Interviewer: The target is the Enterococcus flagellar protein FlbD: MIKLTGITGKIFYLNPDLIYRMEEVPDTTITLVDGKSLVVKEEAFTVVQRIIHYRRQTYHQPVEELINKDCVE

The starting design is a 75-residue minibinder: GEEEEEEAEEFERFLELLADLIMRTNPEVREKLSPEVVRRKVRSLIEAARRAGGSKRARARAFTAFIDFIAEALS

Here is the predicted structure of the unmutated complex.
Amino acid sequence: MIKLTGITGKIFYLNPDLIYRMEEVPDTTITLVDGKSLVVKEEAFTVVQRIIHYRRQTYHQPVEELINKDCVE
Amino acid sequence: GEEEEEEAEEFERFLELLADLIMRTNPEVREKLSPEVVRRKVRSLIEAARRAGGSKRARARAFTAFIDFIAEALS
Repeated sequence: MIKLTGITGKIFYLNPDLIYRMEEVPDTTITLVDGKSLVVKEEAFTVVQRIIHYRRQTYHQPVEELINKDCVE
Repeated sequence: GEEEEEEAEEFERFLELLADLIMRTNPEVREKLSPEVVRRKVRSLIEAARRAGGSKRARARAFTAFIDFIAEALS
């Protein structure tokens, strides 16, 4: 989970595995796989850095292995 | 059809722009990975998502796999 700040100052946590895309116009809008959009105060660069930090520190299993596992089963 | 292809093109453009952003803003990544290696990984992940059915979930997994690729190069 990564910590993000909504435009009202509300803190929330997001599983970055759910992110489909991001854009800045000019606020950072994160679009999730279910079509839901979240607007956050952090710049897209900051969000990306937090995602990279999260993956470096807490998860070492390759996602490609998980993709193949879905196909095998 | 046309809507699914537009979504696919938007995702692919996003992933390419994300990779470019990461390379421009992270000197450590540039030291470990050449731009061509990164572009080939992005294209490989885009193709894998298409082969897995092209769903938004498969594309989100491709995004996460790219982040893991970057994070592993930095470790």

How does it sit?

Designer: Its first and fourth helices lie against FlbD, covering the target's strand around Tyr20 and its helix from Phe45 to Arg56. Every structure and binding outcome here is a computer prediction, not a measurement.

Interviewer: The binder's Ile70 grazes the target's Ile52. Is FlbD bound less tightly after Ile70→Val?

Designer: No, about equally tightly in the prediction, so the parent, our best design so far, stays. Valine also grazes Ile52, suggesting that the lost carbon contributes little.

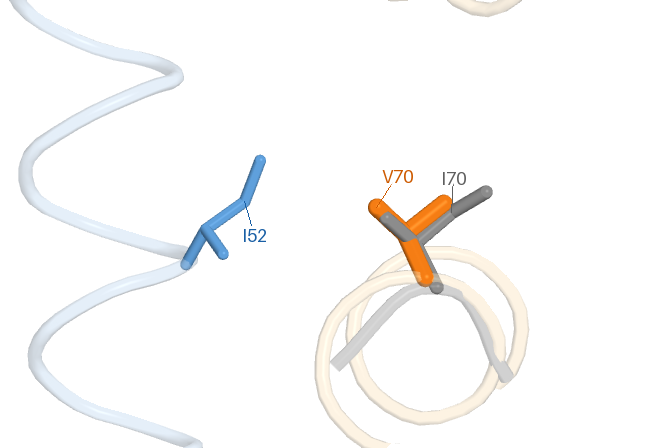
Ile70→Val beside target Ile52, with the old side chain gray, the new one orange and target residues blue. Each close-up shows one of several predicted models, with close polar atoms joined by dashes; some don't hold up in repeat predictions, and the text doesn't count them.

Interviewer: Ile67 packs against the target's Ile51, Ile52 and Arg55. Does Ile67→Val improve binding?

Designer: No, predicted binding declines, and no reliable pose emerges. This hydrophobic patch probably needs isoleucine's full reach.

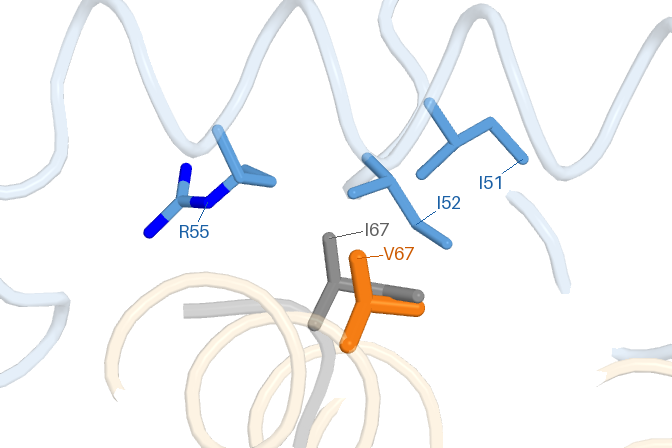
Ile67→Val with target Ile51, Ile52 and Arg55.

Interviewer: Ala60 lightly touches the target's Asp17, Ile19 and Val33. Suppose we introduce Ala60→Thr?

Designer: Binding would probably weaken sharply. The model finds no convincing placement, perhaps because a branched side chain cannot fit so close to the target.

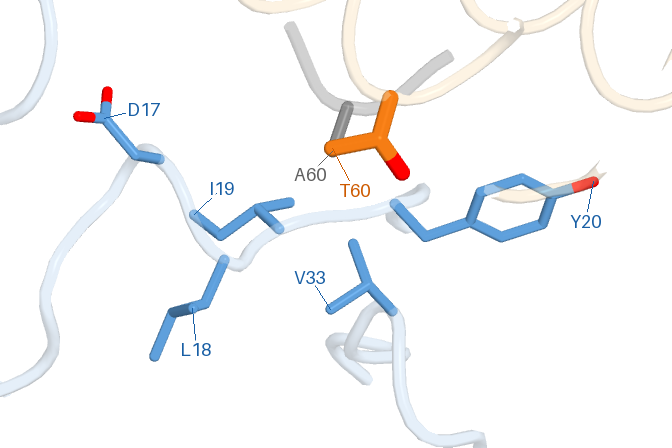
Ala60→Thr with target Asp17, Ile19, Tyr20 and Val33.

Interviewer: Ala71 rests on the target's Arg56. What is the net effect of Ala71→Val?

Designer: A predicted gain, making this the parent. Valine reaches the target's Arg55 and Tyr59 as well as Arg56, apparently filling spare room. The binder's Ile22 gains packing on Ile52 and its Glu28 a salt bridge to Arg56, while its Leu74 loses a backbone hydrogen bond to that arginine.

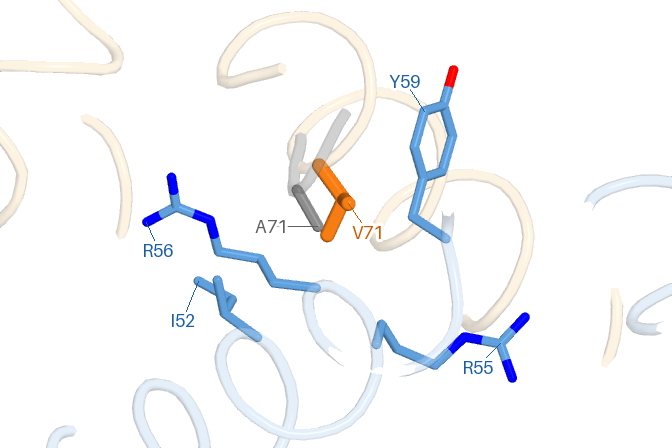
Ala71→Val with target Ile52, Arg55, Arg56 and Tyr59.

Interviewer: Glu72 lies against the target's Tyr59. Is Glu72→Arg stronger, weaker or unchanged?

Designer: Essentially unchanged in the model, so the parent stays. Arginine keeps the packing and hydrogen-bonds to Tyr59, but an exposed bond may gain little over bonding to water.

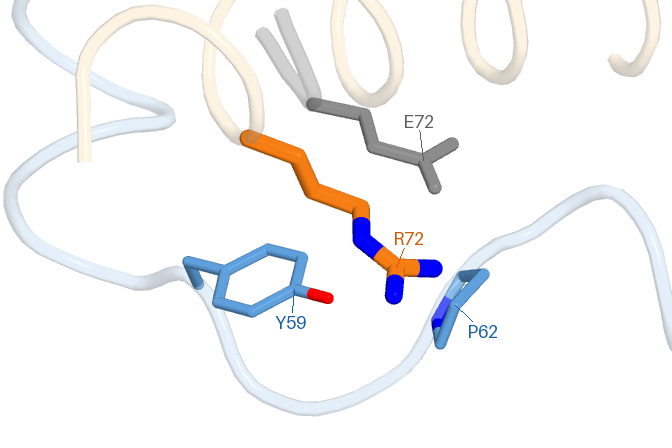
Glu72→Arg with target Tyr59 and Pro62.

Interviewer: The binder's Glu7 makes a backbone hydrogen bond with the target's Tyr20, and its Arg59 packs on that tyrosine. Do Glu7→Leu and Arg59→Ile loosen binding?

Designer: Yes, the predicted hold is looser. Leu7 merely brushes the target's Arg21, though the binder's Ile59 and now Ala60 pack on Tyr20. Losing the hydrogen bond or the arginine could be responsible.

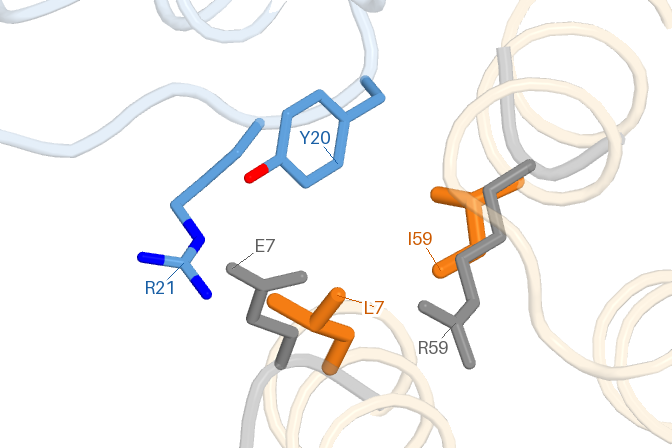
Arg59→Ile and Glu7→Leu with target Tyr20 and Arg21.

Interviewer: Leu21 and Thr25 contact the target's Phe45, and Lys56 its Tyr20, Val33 and Gly35. Do Leu21→Met, Thr25→Lys and Lys56→Arg improve on the parent?

Designer: Yes, computed binding improves, and all three carry forward. Met21 reaches Val48 as well as Phe45, Lys25 stays on Phe45, and the binder's Arg56 keeps Tyr20 and Val33. The binder's Ile22 leaves Ile52, and its Asn26 loses a hydrogen bond to the target's Gln49. Methionine's flexible reach may help, but no substitution is isolated.

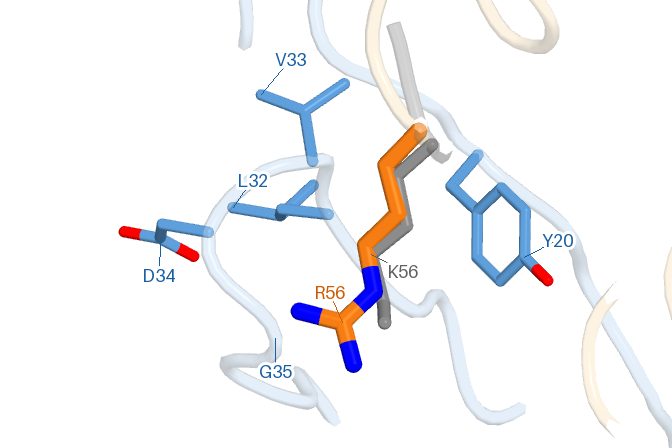
Lys56→Arg with target Tyr20, Leu32, Val33 and Gly35.

Interviewer: Glu72 now only skims the target's Tyr59. What would Glu72→Arg do in this parent?

Designer: Probably very little, so it is not kept. The hydrogen bond to Tyr59 forms again, and either charge seems acceptable here.

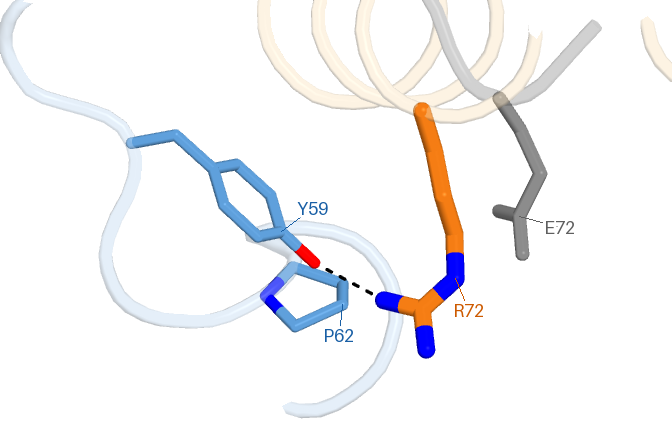
Glu72→Arg with target Tyr59 and Pro62.

Interviewer: Glu10 forms a salt bridge with the target's Arg21, Phe14 packs on its Arg21 and Met22, and Leu18 on its Val48. What is the net effect of Glu10→Asp, Phe14→Leu and Leu18→Met?

Designer: A large predicted loss. Those contacts survive, but Asp10 sits near the target's likewise negative Glu23, and the binder's Phe11 comes off Tyr20. Repulsion or the missing aromatic ring may contribute.

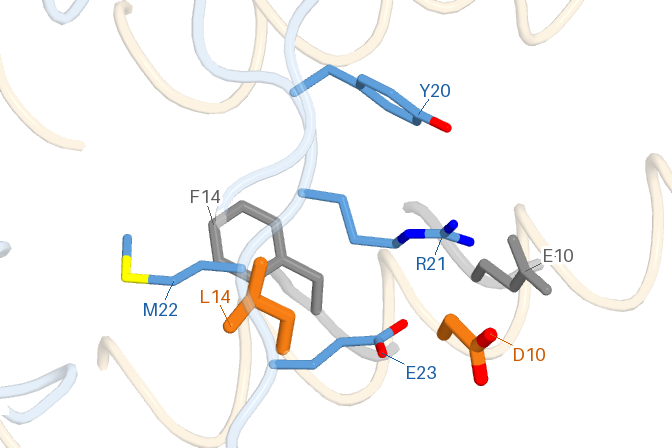
Phe14→Leu and Glu10→Asp with target Tyr20, Arg21, Met22 and Glu23.

Interviewer: The binder's loop residue Asn26 grazes the target's Phe45, and its Arg56 contacts Tyr20 and Val33. How would you classify Asn26→Tyr with Arg56→Lys?

Designer: As no predicted change, leaving the parent in place. Tyr26 packs on the target's Phe45 and Ile52, and lysine keeps arginine's partners. The added packing may be worth little, or the substitutions may cancel.

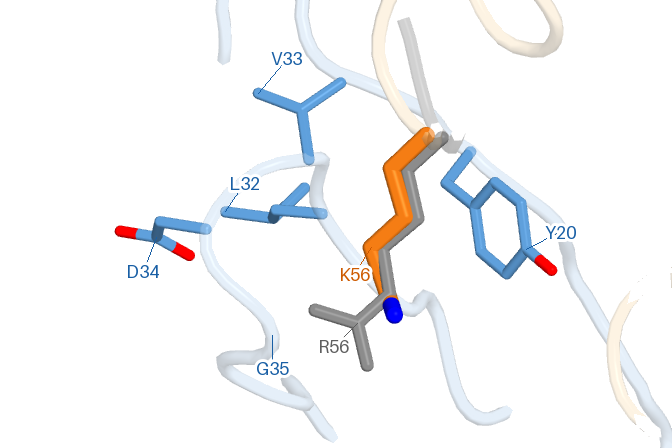
Arg56→Lys with target Tyr20, Leu32, Val33 and Gly35.

Interviewer: Phe14 sits on the target's Arg21 and Met22, while Asp68 pairs with its Arg55 and touches its Tyr59. Is binding less tight after Phe14→Tyr and Asp68→Ser?

Designer: Yes, far less tight in the model. Tyr14 keeps the same partners and the binder's Asn26 regains its bond to Gln49, but Ser68 makes no lasting contact. The lost salt bridge is a plausible cause, although tyrosine's hydroxyl could also hurt.

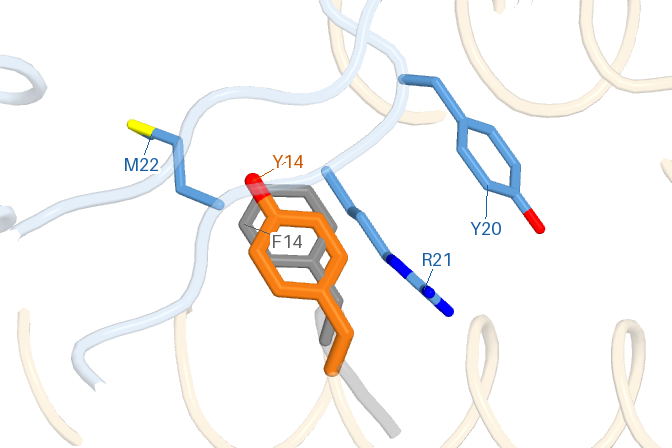
Phe14→Tyr with target Tyr20, Arg21 and Met22.

Interviewer: Take Phe14 and Asp68 again, plus Leu18 on the target's Val48. Do Phe14→Leu, Leu18→Ile and Asp68→Arg improve binding?

Designer: No, predicted binding falls steeply, with no trustworthy pose to inspect. Arg68 would bring positive charge toward the target's Arg55, and the other substitutions may disturb packing.

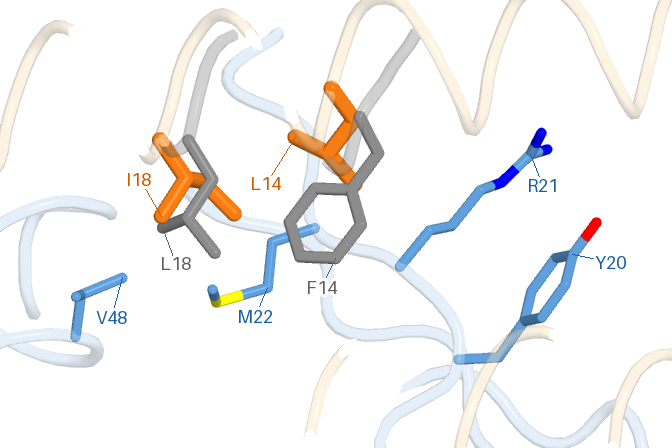
Phe14→Leu and Leu18→Ile with target Tyr20, Arg21, Met22 and Val48.

Interviewer: Phe11 packs on the target's Tyr20, and Asn26 brushes its Phe45. Suppose we make Phe11→His and Asn26→Ser?

Designer: Binding would likely improve, and this becomes the parent. His11 keeps the packing and hydrogen-bonds to Tyr20's backbone, while Ser26 still just brushes Phe45. Elsewhere in the binder, Glu7 trades its backbone bond for another hydrogen bond to Tyr20, Met21 reaches the target's Ala44, and Arg56 leaves Val33. Histidine plausibly suits a strand's exposed polar edge, though serine may share the credit.

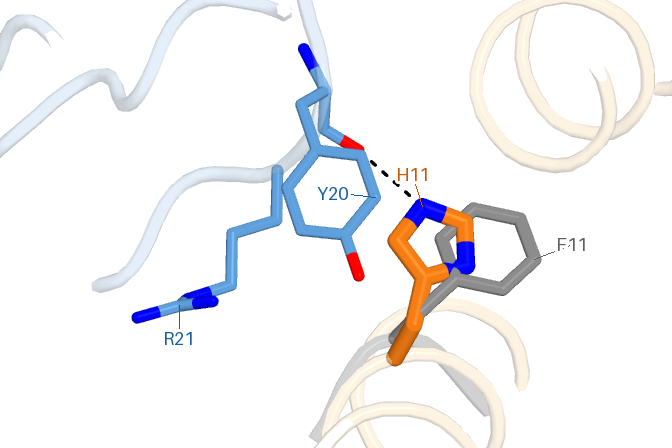
Phe11→His with target Tyr20 and Arg21.

Interviewer: The binder's Val29 and Ser75 have no stable target contact, and Glu72 lies on the target's Tyr59. What do Val29→Ile, Glu72→Arg and Ser75→Gln achieve overall?

Designer: No net effect is predicted, so the parent stays. Arg72 and Gln75 pack on Tyr59, while Ile29 grazes the target's Ile52 and the binder's Ile70 settles against it. These contacts may be too peripheral to matter.

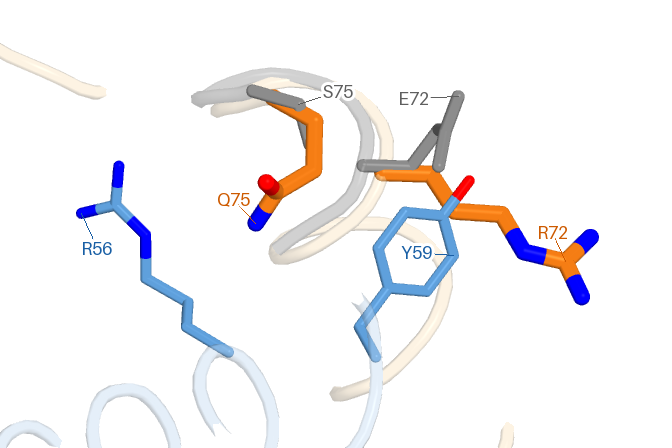
Ser75→Gln and Glu72→Arg with target Arg56 and Tyr59.

Interviewer: The binder's Ile22 packs on the target's Val48, and its Met23 has no regular partner. Are Ile22→Leu and Met23→Leu stronger, weaker or unchanged?

Designer: Unchanged in the prediction, and not adopted. Leu22 shifts to the target's Phe45, which Ser26 now also packs against, and Leu23 stays clear. One hydrophobic contact seems to replace another.

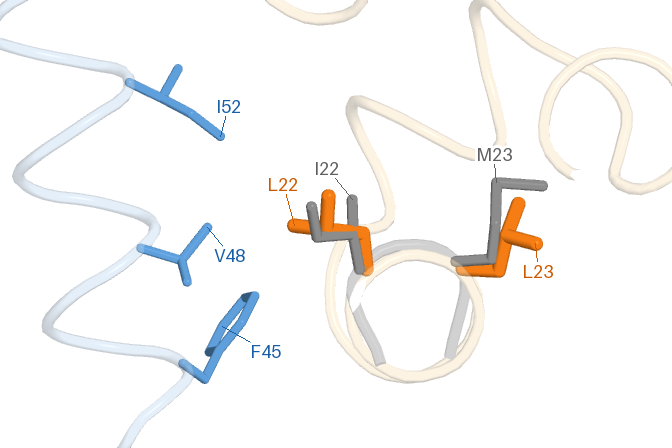
Ile22→Leu and Met23→Leu with target Phe45, Val48 and Ile52.

Interviewer: The binder's Arg59 rests on the target's Tyr20, while Val29 and Ser75 remain unengaged. Do Val29→Ile, Arg59→Leu and Ser75→Gln loosen binding?

Designer: Yes, greatly, according to the model. Leu59 still packs on Tyr20, Ile29 finds no steady partner, and Gln75 skims the target's Arg56 and Tyr59. The binder's Val71 loses Tyr59. Suspicion falls on Arg59→Leu, since the other substitutions were tolerated alongside Glu72→Arg.

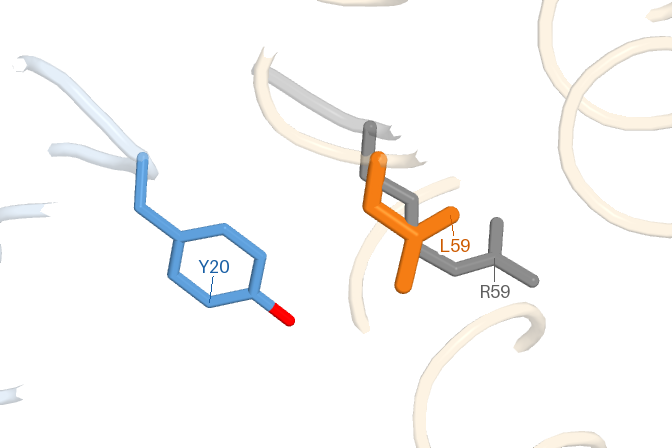
Arg59→Leu with target Tyr20.

Interviewer: Does Arg59→Leu alone, replacing that arginine against Tyr20, improve on the parent?

Designer: No, predicted binding drops sharply, so this substitution is enough to do the damage. Leucine still packs on Tyr20, so the contacts don't explain it. Arginine's flat, charged tip may favor the aromatic ring in a way that leucine and isoleucine cannot.

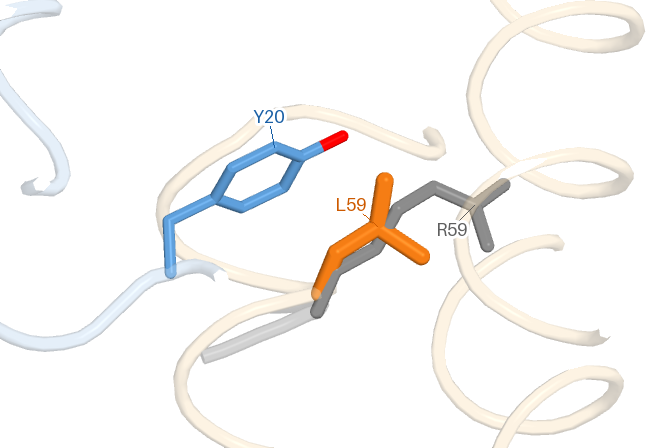
Arg59→Leu alone with target Tyr20.

Interviewer: Which design is best overall?

Designer: The one carrying Phe11→His, Leu21→Met, Thr25→Lys, Asn26→Ser, Lys56→Arg and Ala71→Val. It has a confidently modelled interface and is predicted to bind far better than the start: GEEEEEEAEEHERFLELLADMIMRKSPEVREKLSPEVVRRKVRSLIEAARRAGGSRRARARAFTAFIDFIVEALS

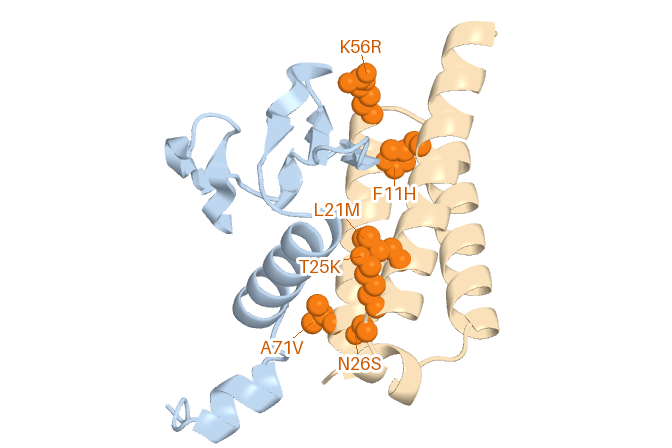
The final complex, with the target pale blue, the binder pale orange and side chains that differ from the start as orange spheres.

Interviewer: What does FlbD want from a binder?

Designer: Along its helix, the predictions favor closely fitted hydrophobic side chains: the binder's Ile67 against Ile51 and Ile52, and Val71 against Arg55, Arg56 and Tyr59. Around the target's Tyr20, they favor arginine at binder position 59 and a small alanine at 60.

Other preferences come from combined substitutions and are less certain. They include a hydrogen-bonding histidine at binder position 11 and methionine at 21 over the target's Phe45 and Val48. They also include keeping Phe14 and Leu18 for packing, and Glu10 and Asp68 opposite the target's Arg21 and Arg55.

Extra contacts from binder positions 72 and 75 bring no predicted benefit. The predictions argue against shortening Ile67, enlarging Ala60, making Arg59 aliphatic and, more tentatively, removing the negative charge at 68.